# Fitting an antibody to a VapC family toxin

How can an antibody grip a surface where nonpolar side chains lie among charged groups and exposed backbone? Covering a polar group costs it contact with water, so packing must be balanced against hydrogen bonding and charge pairing. That is the problem posed by this largely helical site on a type II toxin-antitoxin system VapC family toxin from Thermodesulfobacteriota.

Target sequence: MSCLLDTHALLWTLFDPSRLGTKATDCIQNPDVTVSVSIVSLWEISLKYATGKLELSGVVPDDFPAIVRQSGFELLPIDACDAATFHHLPRMEHKDPFDRLIIWQAISHKLTLISHDSAFAAYRKLGLKVLW

Starting antibody Fv: VH: DVQLQESGPSLVKPSQTLSLTCSVTGDSHTNFLFSWIRKFPGNRLEYMGYVNSSGRRGYNPSLKSRISITRDTSKNQYYLDLNSVTTEDTATYYCANLPKPYWGQGTLVTVSA VL: DIVLTQSPATLSVTPGNSVSLSCRASQSVENDLHWYQQKSHESPRLLIKFVSKLVSGIPSRFSGSGSGTDFTLSINSVETEDFGMYFCQQSFSPPMTFGGGTKLEIK

In silico complex, binder last:
Amino acid sequence: MSCLLDTHALLWTLFDPSRLGTKATDCIQNPDVTVSVSIVSLWEISLKYATGKLELSGVVPDDFPAIVRQSGFELLPIDACDAATFHHLPRMEHKDPFDRLIIWQAISHKLTLISHDSAFAAYRKLGLKVLW
Amino acid sequence: DVQLQESGPSLVKPSQTLSLTCSVTGDSHTNFLFSWIRKFPGNRLEYMGYVNSSGRRGYNPSLKSRISITRDTSKNQYYLDLNSVTTEDTATYYCANLPKPYWGQGTLVTVSA
Amino acid sequence: DIVLTQSPATLSVTPGNSVSLSCRASQSVENDLHWYQQKSHESPRLLIKFVSKLVSGIPSRFSGSGSGTDFTLSINSVETEDFGMYFCQQSFSPPMTFGGGTKLEIK
Repeated sequence: MSCLLDTHALLWTLFDPSRLGTKATDCIQNPDVTVSVSIVSLWEISLKYATGKLELSGVVPDDFPAIVRQSGFELLPIDACDAATFHHLPRMEHKDPFDRLIIWQAISHKLTLISHDSAFAAYRKLGLKVLW
Repeated sequence: DVQLQESGPSLVKPSQTLSLTCSVTGDSHTNFLFSWIRKFPGNRLEYMGYVNSSGRRGYNPSLKSRISITRDTSKNQYYLDLNSVTTEDTATYYCANLPKPYWGQGTLVTVSA
Repeated sequence: DIVLTQSPATLSVTPGNSVSLSCRASQSVENDLHWYQQKSHESPRLLIKFVSKLVSGIPSRFSGSGSGTDFTLSINSVETEDFGMYFCQQSFSPPMTFGGGTKLEIK
């Protein structure tokens, strides 16, 4: 089983794991599960930190590649195919470009997305698997 | 500020289990990852393993069959168990809280018959 | 495992002179390479993270460079408090690994 964290799930895993759902917690704690973090989440964190929309205590965005890898998670890059084929993802009512790219990566790489966002349910008919 | 202090026996006999405790004091609201690292008598450092804030654990493959890292969040303590030790496990053992990092003072453990 | 090879093993220097310490990785670690100092009877201290980013409170005479597989820690005008062990560490691929260290000692 291979999972992909969305940005909020990543931040809760690191800063406030009590907010994780029960199934999400079980998945993240299981050493036999590959848990990935998209570089899109790192970009989102860096952008929101720079604009004041995200506060970080004791760390800066520059630390996240090491934090993710040292936590036993894998970084998932955006490959050229993912970037070029993104236009196949319907807009629906979800407009956040970071979320949409992470959803596309999850579908394209057949990863189960760990997310609390109920708006992602609309993408299940496109092959998205969501866990919380 | 966060302070880490290792405690446990300084002498362990071969084939026994080495058990160490890392006690954490101070403001720990940003503690993501607790790791055990050891330094051998030749100054070689080895990363042994971790437990993160979500409870996920990971071990150096060279130790995987012998090592256990656990925690008690109510006591703010982290534990290392290393089974079936040999004289080659003689080292100074450190706990560390990454990514800041904060390191404990280290505790020397000698494995000797 | 990614092997980090540090050279030289020992470097003798007169205070006031400048030195460079080498760390070579067995495969690319990109920029996930960090430098620690450890003085006698002390815990390791992080000097530089991500190749070249000086940690707050570390003197500016320390600097780092490199990428991929070849990295350098430079100390400009070595001071007496700089003597001790220096380790590189990679955080690119588990398990995290350290170099064998370079001992910086007074000439």

All structures, and every gain or loss of binding, are computed rather than measured. Antibody residues carry H: (heavy chain) or L: (light chain) and are numbered sequentially along each chain; target residues have no prefix. Each variant is made from, and compared with, the working design, meaning the best so far.

## Variant 1

What does N to L at position H:52 do? This CDR-H2 asparagine only grazes S71 and F73.

Prediction: Predicted affinity increases, and the mutation enters the working design. Leucine packs against both residues, probably offering the F73 ring a better nonpolar partner than an amide does.

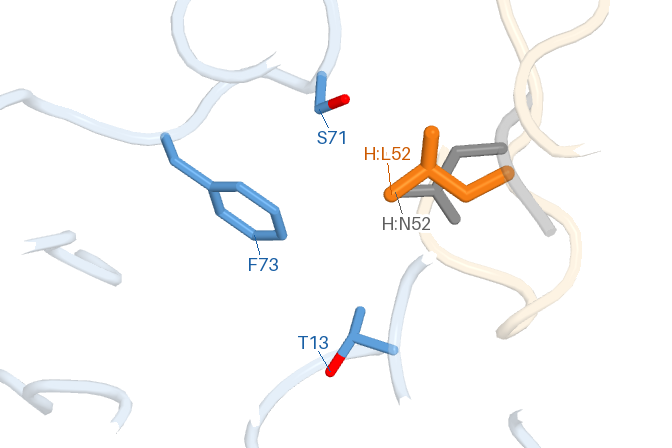
N to L at position H:52, with the old side chain gray, the new one orange, and target residues T13, S71 and F73 blue. Throughout, dashed lines are the polar contacts of just the one model drawn; the text counts only contacts that most of the models share.

## Variant 2

What follows from S to I at position H:54 with F to W at position L:92? The serine touches T13 and the phenylalanine R69, while their backbones hydrogen-bond to Q29 and R69, respectively.

Prediction: The pair is predicted to improve binding, and both are kept. Isoleucine retains serine's contacts and adds P17, T25 and I28, whereas tryptophan repeats phenylalanine's. Broader nonpolar packing is a plausible cause, though neither mutation is tested alone.

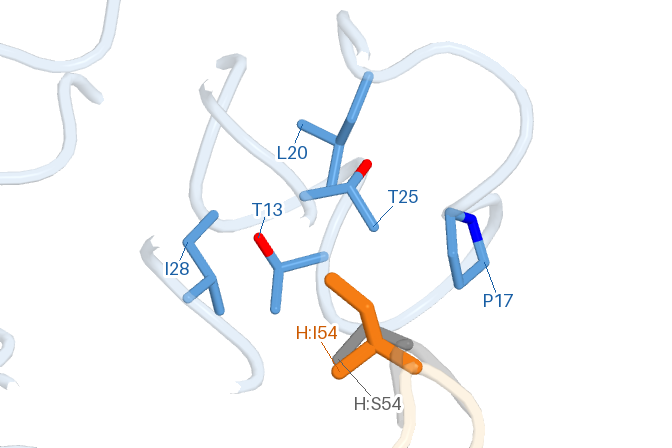
S to I at position H:54, beside T13, P17, L20, T25 and I28.

## Variant 3

How about I to L at position H:54 plus P to L at position H:99? The isoleucine lies against T13, P17, T25 and I28, and the CDR-H3 proline against V59 and I67.

Prediction: Predicted binding is essentially unchanged, so the working design stands. H:L54 trades T25 for packing against Q29, and H:L99 trades V59 for D63 and A66. These exchanges may roughly balance.

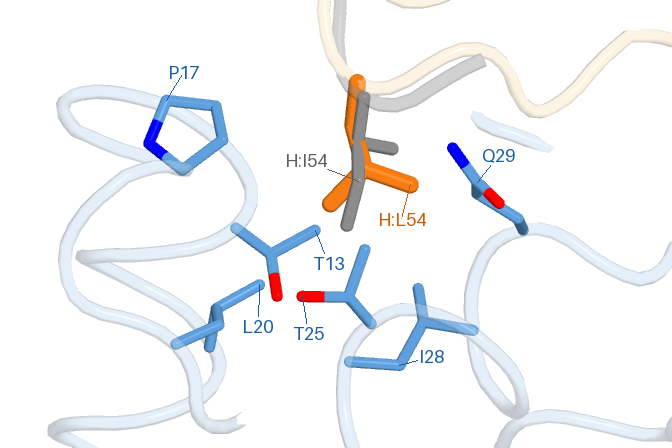
I to L at position H:54, with T13, P17, L20, T25, I28 and Q29.

## Variant 4

What comes of L to G at position H:98 and W to F at position L:92? The leucine skims Q70; the tryptophan rests against R69 and bonds to it through the antibody backbone.

Prediction: Predicted affinity stays about level, and neither is kept. Glycine remains marginal to the interface, and phenylalanine preserves both R69 interactions, suggesting that the larger ring is unnecessary.

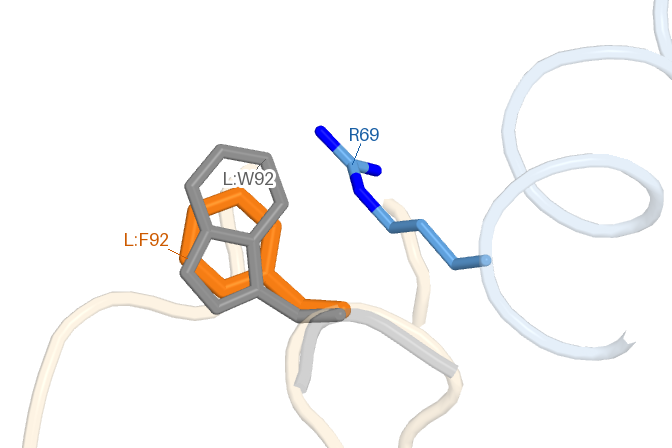
W to F at position L:92, next to R69.

## Variant 5

What is the effect of D to E at position L:32? This CDR-L1 aspartate forms a salt bridge with R69.

Prediction: The variant is comparable by the score and is set aside. The longer glutamate keeps the bridge and reaches P65, apparently too small a difference to matter.

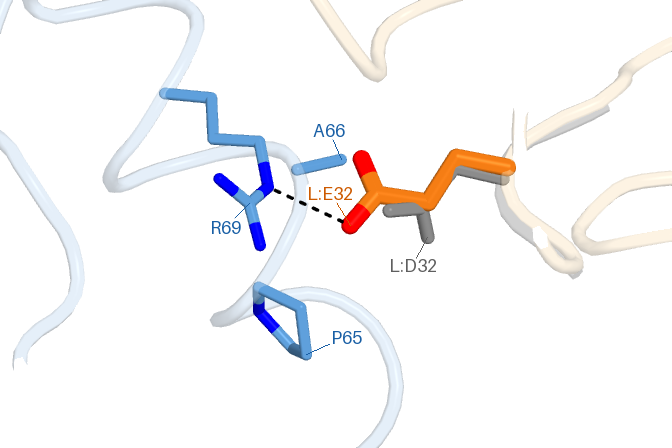
D to E at position L:32, near P65, A66 and R69.

## Variant 6

What if Y to D at position H:50 accompanies D to E at position L:32? The tyrosine covers S71 and G72 and hydrogen-bonds to the S71 backbone; the aspartate pairs with R69.

Prediction: Modelled binding hardly moves, and neither is adopted. Glutamate keeps the bridge and touches P65 and A66, while H:D50 merely brushes Q70. Since glutamate alone is neutral, the tyrosine's contacts seem dispensable.

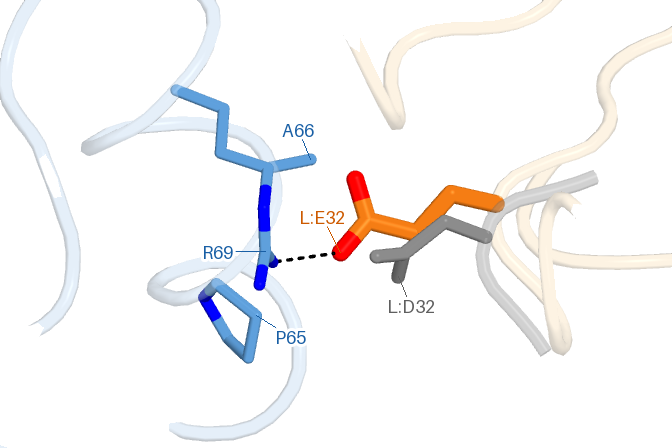
D to E at position L:32, with P65, A66 and R69.

## Variant 7

How do H to Y at position H:29 and L to Y at position H:52 fare? The histidine contacts S57, and the leucine S71 and F73.

Prediction: Predicted affinity decreases sharply, and both are dropped. H:Y29 has no stable contact, while H:Y52 adds T13 and L14 to leucine's partners. Either losing S57 or accommodating a bulky ring could be responsible.

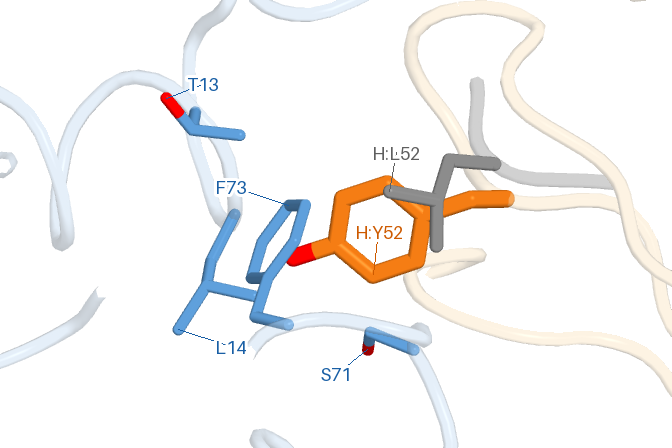
L to Y at position H:52, among T13, L14, S71 and F73.

## Variant 8

What happens with L to S at both positions H:33 and H:52? The first leucine leans on Q70, the second on S71 and F73.

Prediction: Predicted binding is reduced, so the leucines stay. H:S33 still touches Q70 and gains a hydrogen bond to its backbone, but H:S52 loses F73. The new bond probably cannot repay the lost nonpolar packing.

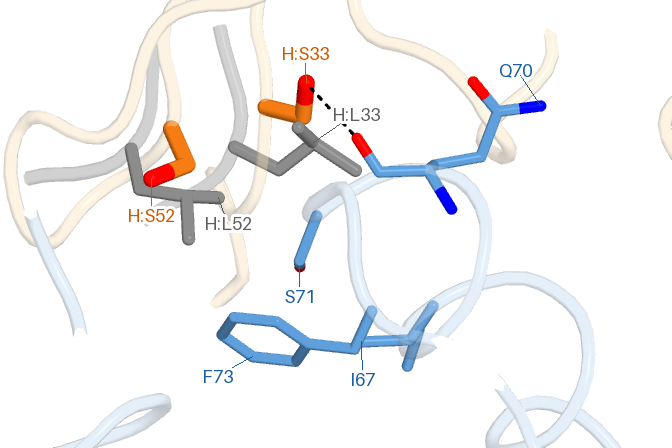
L to S at positions H:33 and H:52, with I67, Q70, S71 and F73.

## Variant 9

What about R to T at position H:56 with W to D at position L:92? The arginine hydrogen-bonds to the backbone of I28, N30, V33 and G72 and lies against Q29 and F73. The tryptophan contacts R69.

Prediction: Together they are predicted to impair binding severely and are discarded. Threonine keeps only the I28 bond, and aspartate replaces packing and a backbone bond with a salt bridge to R69. Threonine is likely too short to sustain arginine's network, although losing the aromatic ring may also contribute.

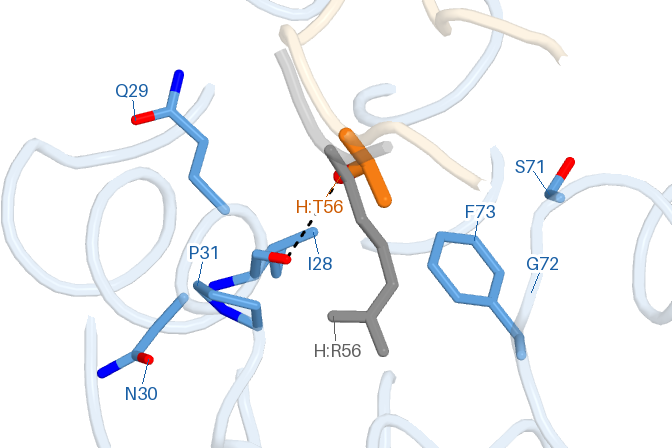
R to T at position H:56, with I28, Q29, N30, P31, S71, G72 and F73.

## Variant 10

Where do H to N at position L:34 and K to N at position L:49 lead? The histidine grazes A66, and the framework lysine forms a salt bridge with D63.

Prediction: Computed binding is much the same, and neither is retained. Both asparagines lack steady contacts, and the bridge from L:K53 to D62 also disappears. These charge pairs may contribute little, or new CDR-H3 contacts with G58, V59 and Q70 may compensate.

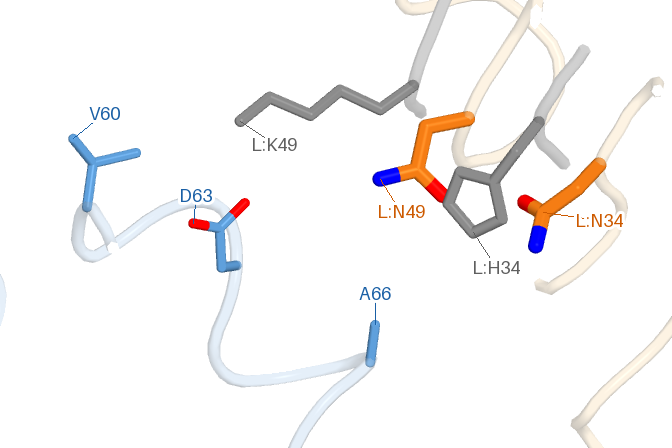
K to N at position L:49 and H to N at position L:34, with V60, D63 and A66.

## Variant 11

What does S to G at position H:53 bring? In the working design, this serine only skirts T13, L14 and P17.

Prediction: Predicted affinity is about the same, so serine remains. Glycine just brushes P17, and there was presumably little contact to lose.

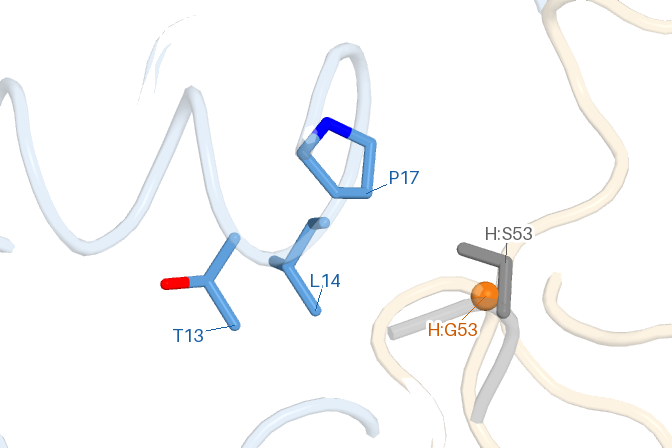
S to G at position H:53, near T13, L14 and P17.

## Variant 12

How does H to N at position L:34 behave alone? The histidine has only a glancing contact with A66.

Prediction: By the score it roughly ties the working design, which stands. Asparagine finds no lasting partner, consistent with a peripheral position.

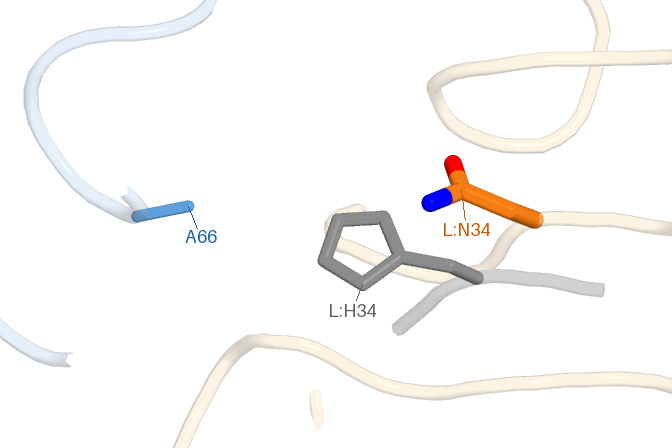
H to N at position L:34, beside A66.

## Variant 13

What results from L to N at position H:52 with S to D at position L:91? The leucine meets S71 and F73, and the CDR-L3 serine A66 and Q70.

Prediction: This variant is inferior by the score and is not kept. Both positions exchange packing for hydrogen bonds, asparagine to the S71 backbone and aspartate to Q70. Undoing variant 1 probably hurts; the aspartate's own effect is unresolved.

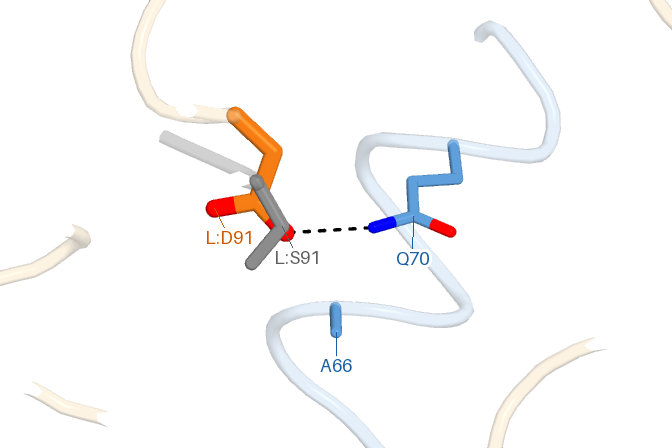
S to D at position L:91, with A66 and Q70.

## Variant 14

What do D to L at position L:32 and H to F at position L:34 produce? The aspartate forms its salt bridge with R69, while the histidine scarcely reaches A66.

Prediction: Predicted binding is improved, and both are carried forward. Leucine gives up the bridge but packs against P65, A66 and R69, and L:S91 gains a hydrogen bond to Q70. Phenylalanine still only grazes A66. Nonpolar cover may suit this helix better than a charge pair, but the two mutations' effects cannot be separated.

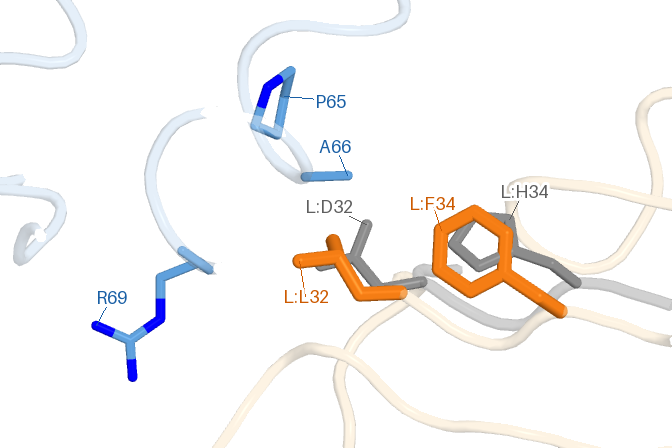
D to L at position L:32 and H to F at position L:34, with P65, A66 and R69.

## Which design comes out on top?

Variant 14 is far superior to the start by the score, and its interface is modelled with confidence. It carries the new residues H:L52, H:I54, L:L32, L:F34 and L:W92.

Final sequences: VH: DVQLQESGPSLVKPSQTLSLTCSVTGDSHTNFLFSWIRKFPGNRLEYMGYVLSIGRRGYNPSLKSRISITRDTSKNQYYLDLNSVTTEDTATYYCANLPKPYWGQGTLVTVSA VL: DIVLTQSPATLSVTPGNSVSLSCRASQSVENLLFWYQQKSHESPRLLIKFVSKLVSGIPSRFSGSGSGTDFTLSINSVETEDFGMYFCQQSWSPPMTFGGGTKLEIK

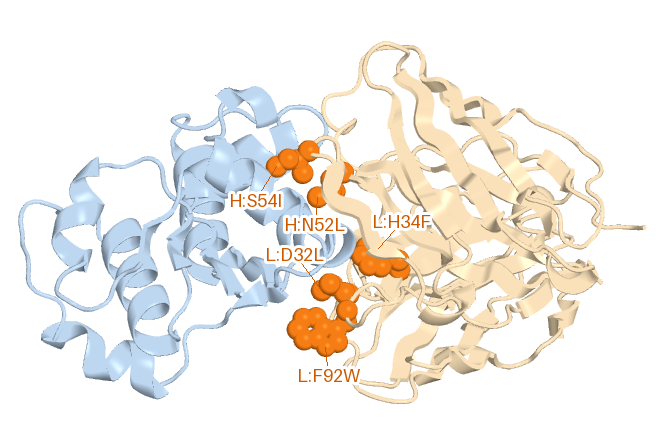
The final complex, with the target pale blue, the antibody pale orange, and side chains that differ from the start as orange spheres.

## What does this target want from a binder?

The predictions favor medium-sized nonpolar side chains in CDR-H2: leucine at H:52 against S71 and F73, the only gain shown in isolation, and isoleucine or leucine at H:54 against T13, P17 and I28. Paired mutations also support keeping arginine at H:56 to bond with the target backbone, an aromatic residue at L:92 beside R69, and leucine at L:32 over P65, A66 and R69, accompanied by phenylalanine at L:34.

They disfavor small polar residues at H:52, tyrosines at H:29 and H:52 together, and threonine at H:56 combined with aspartate at L:92. The salt bridges to D62 and D63 appear expendable, and variants that trade packing for new hydrogen bonds or charge pairs tend to lose predicted affinity.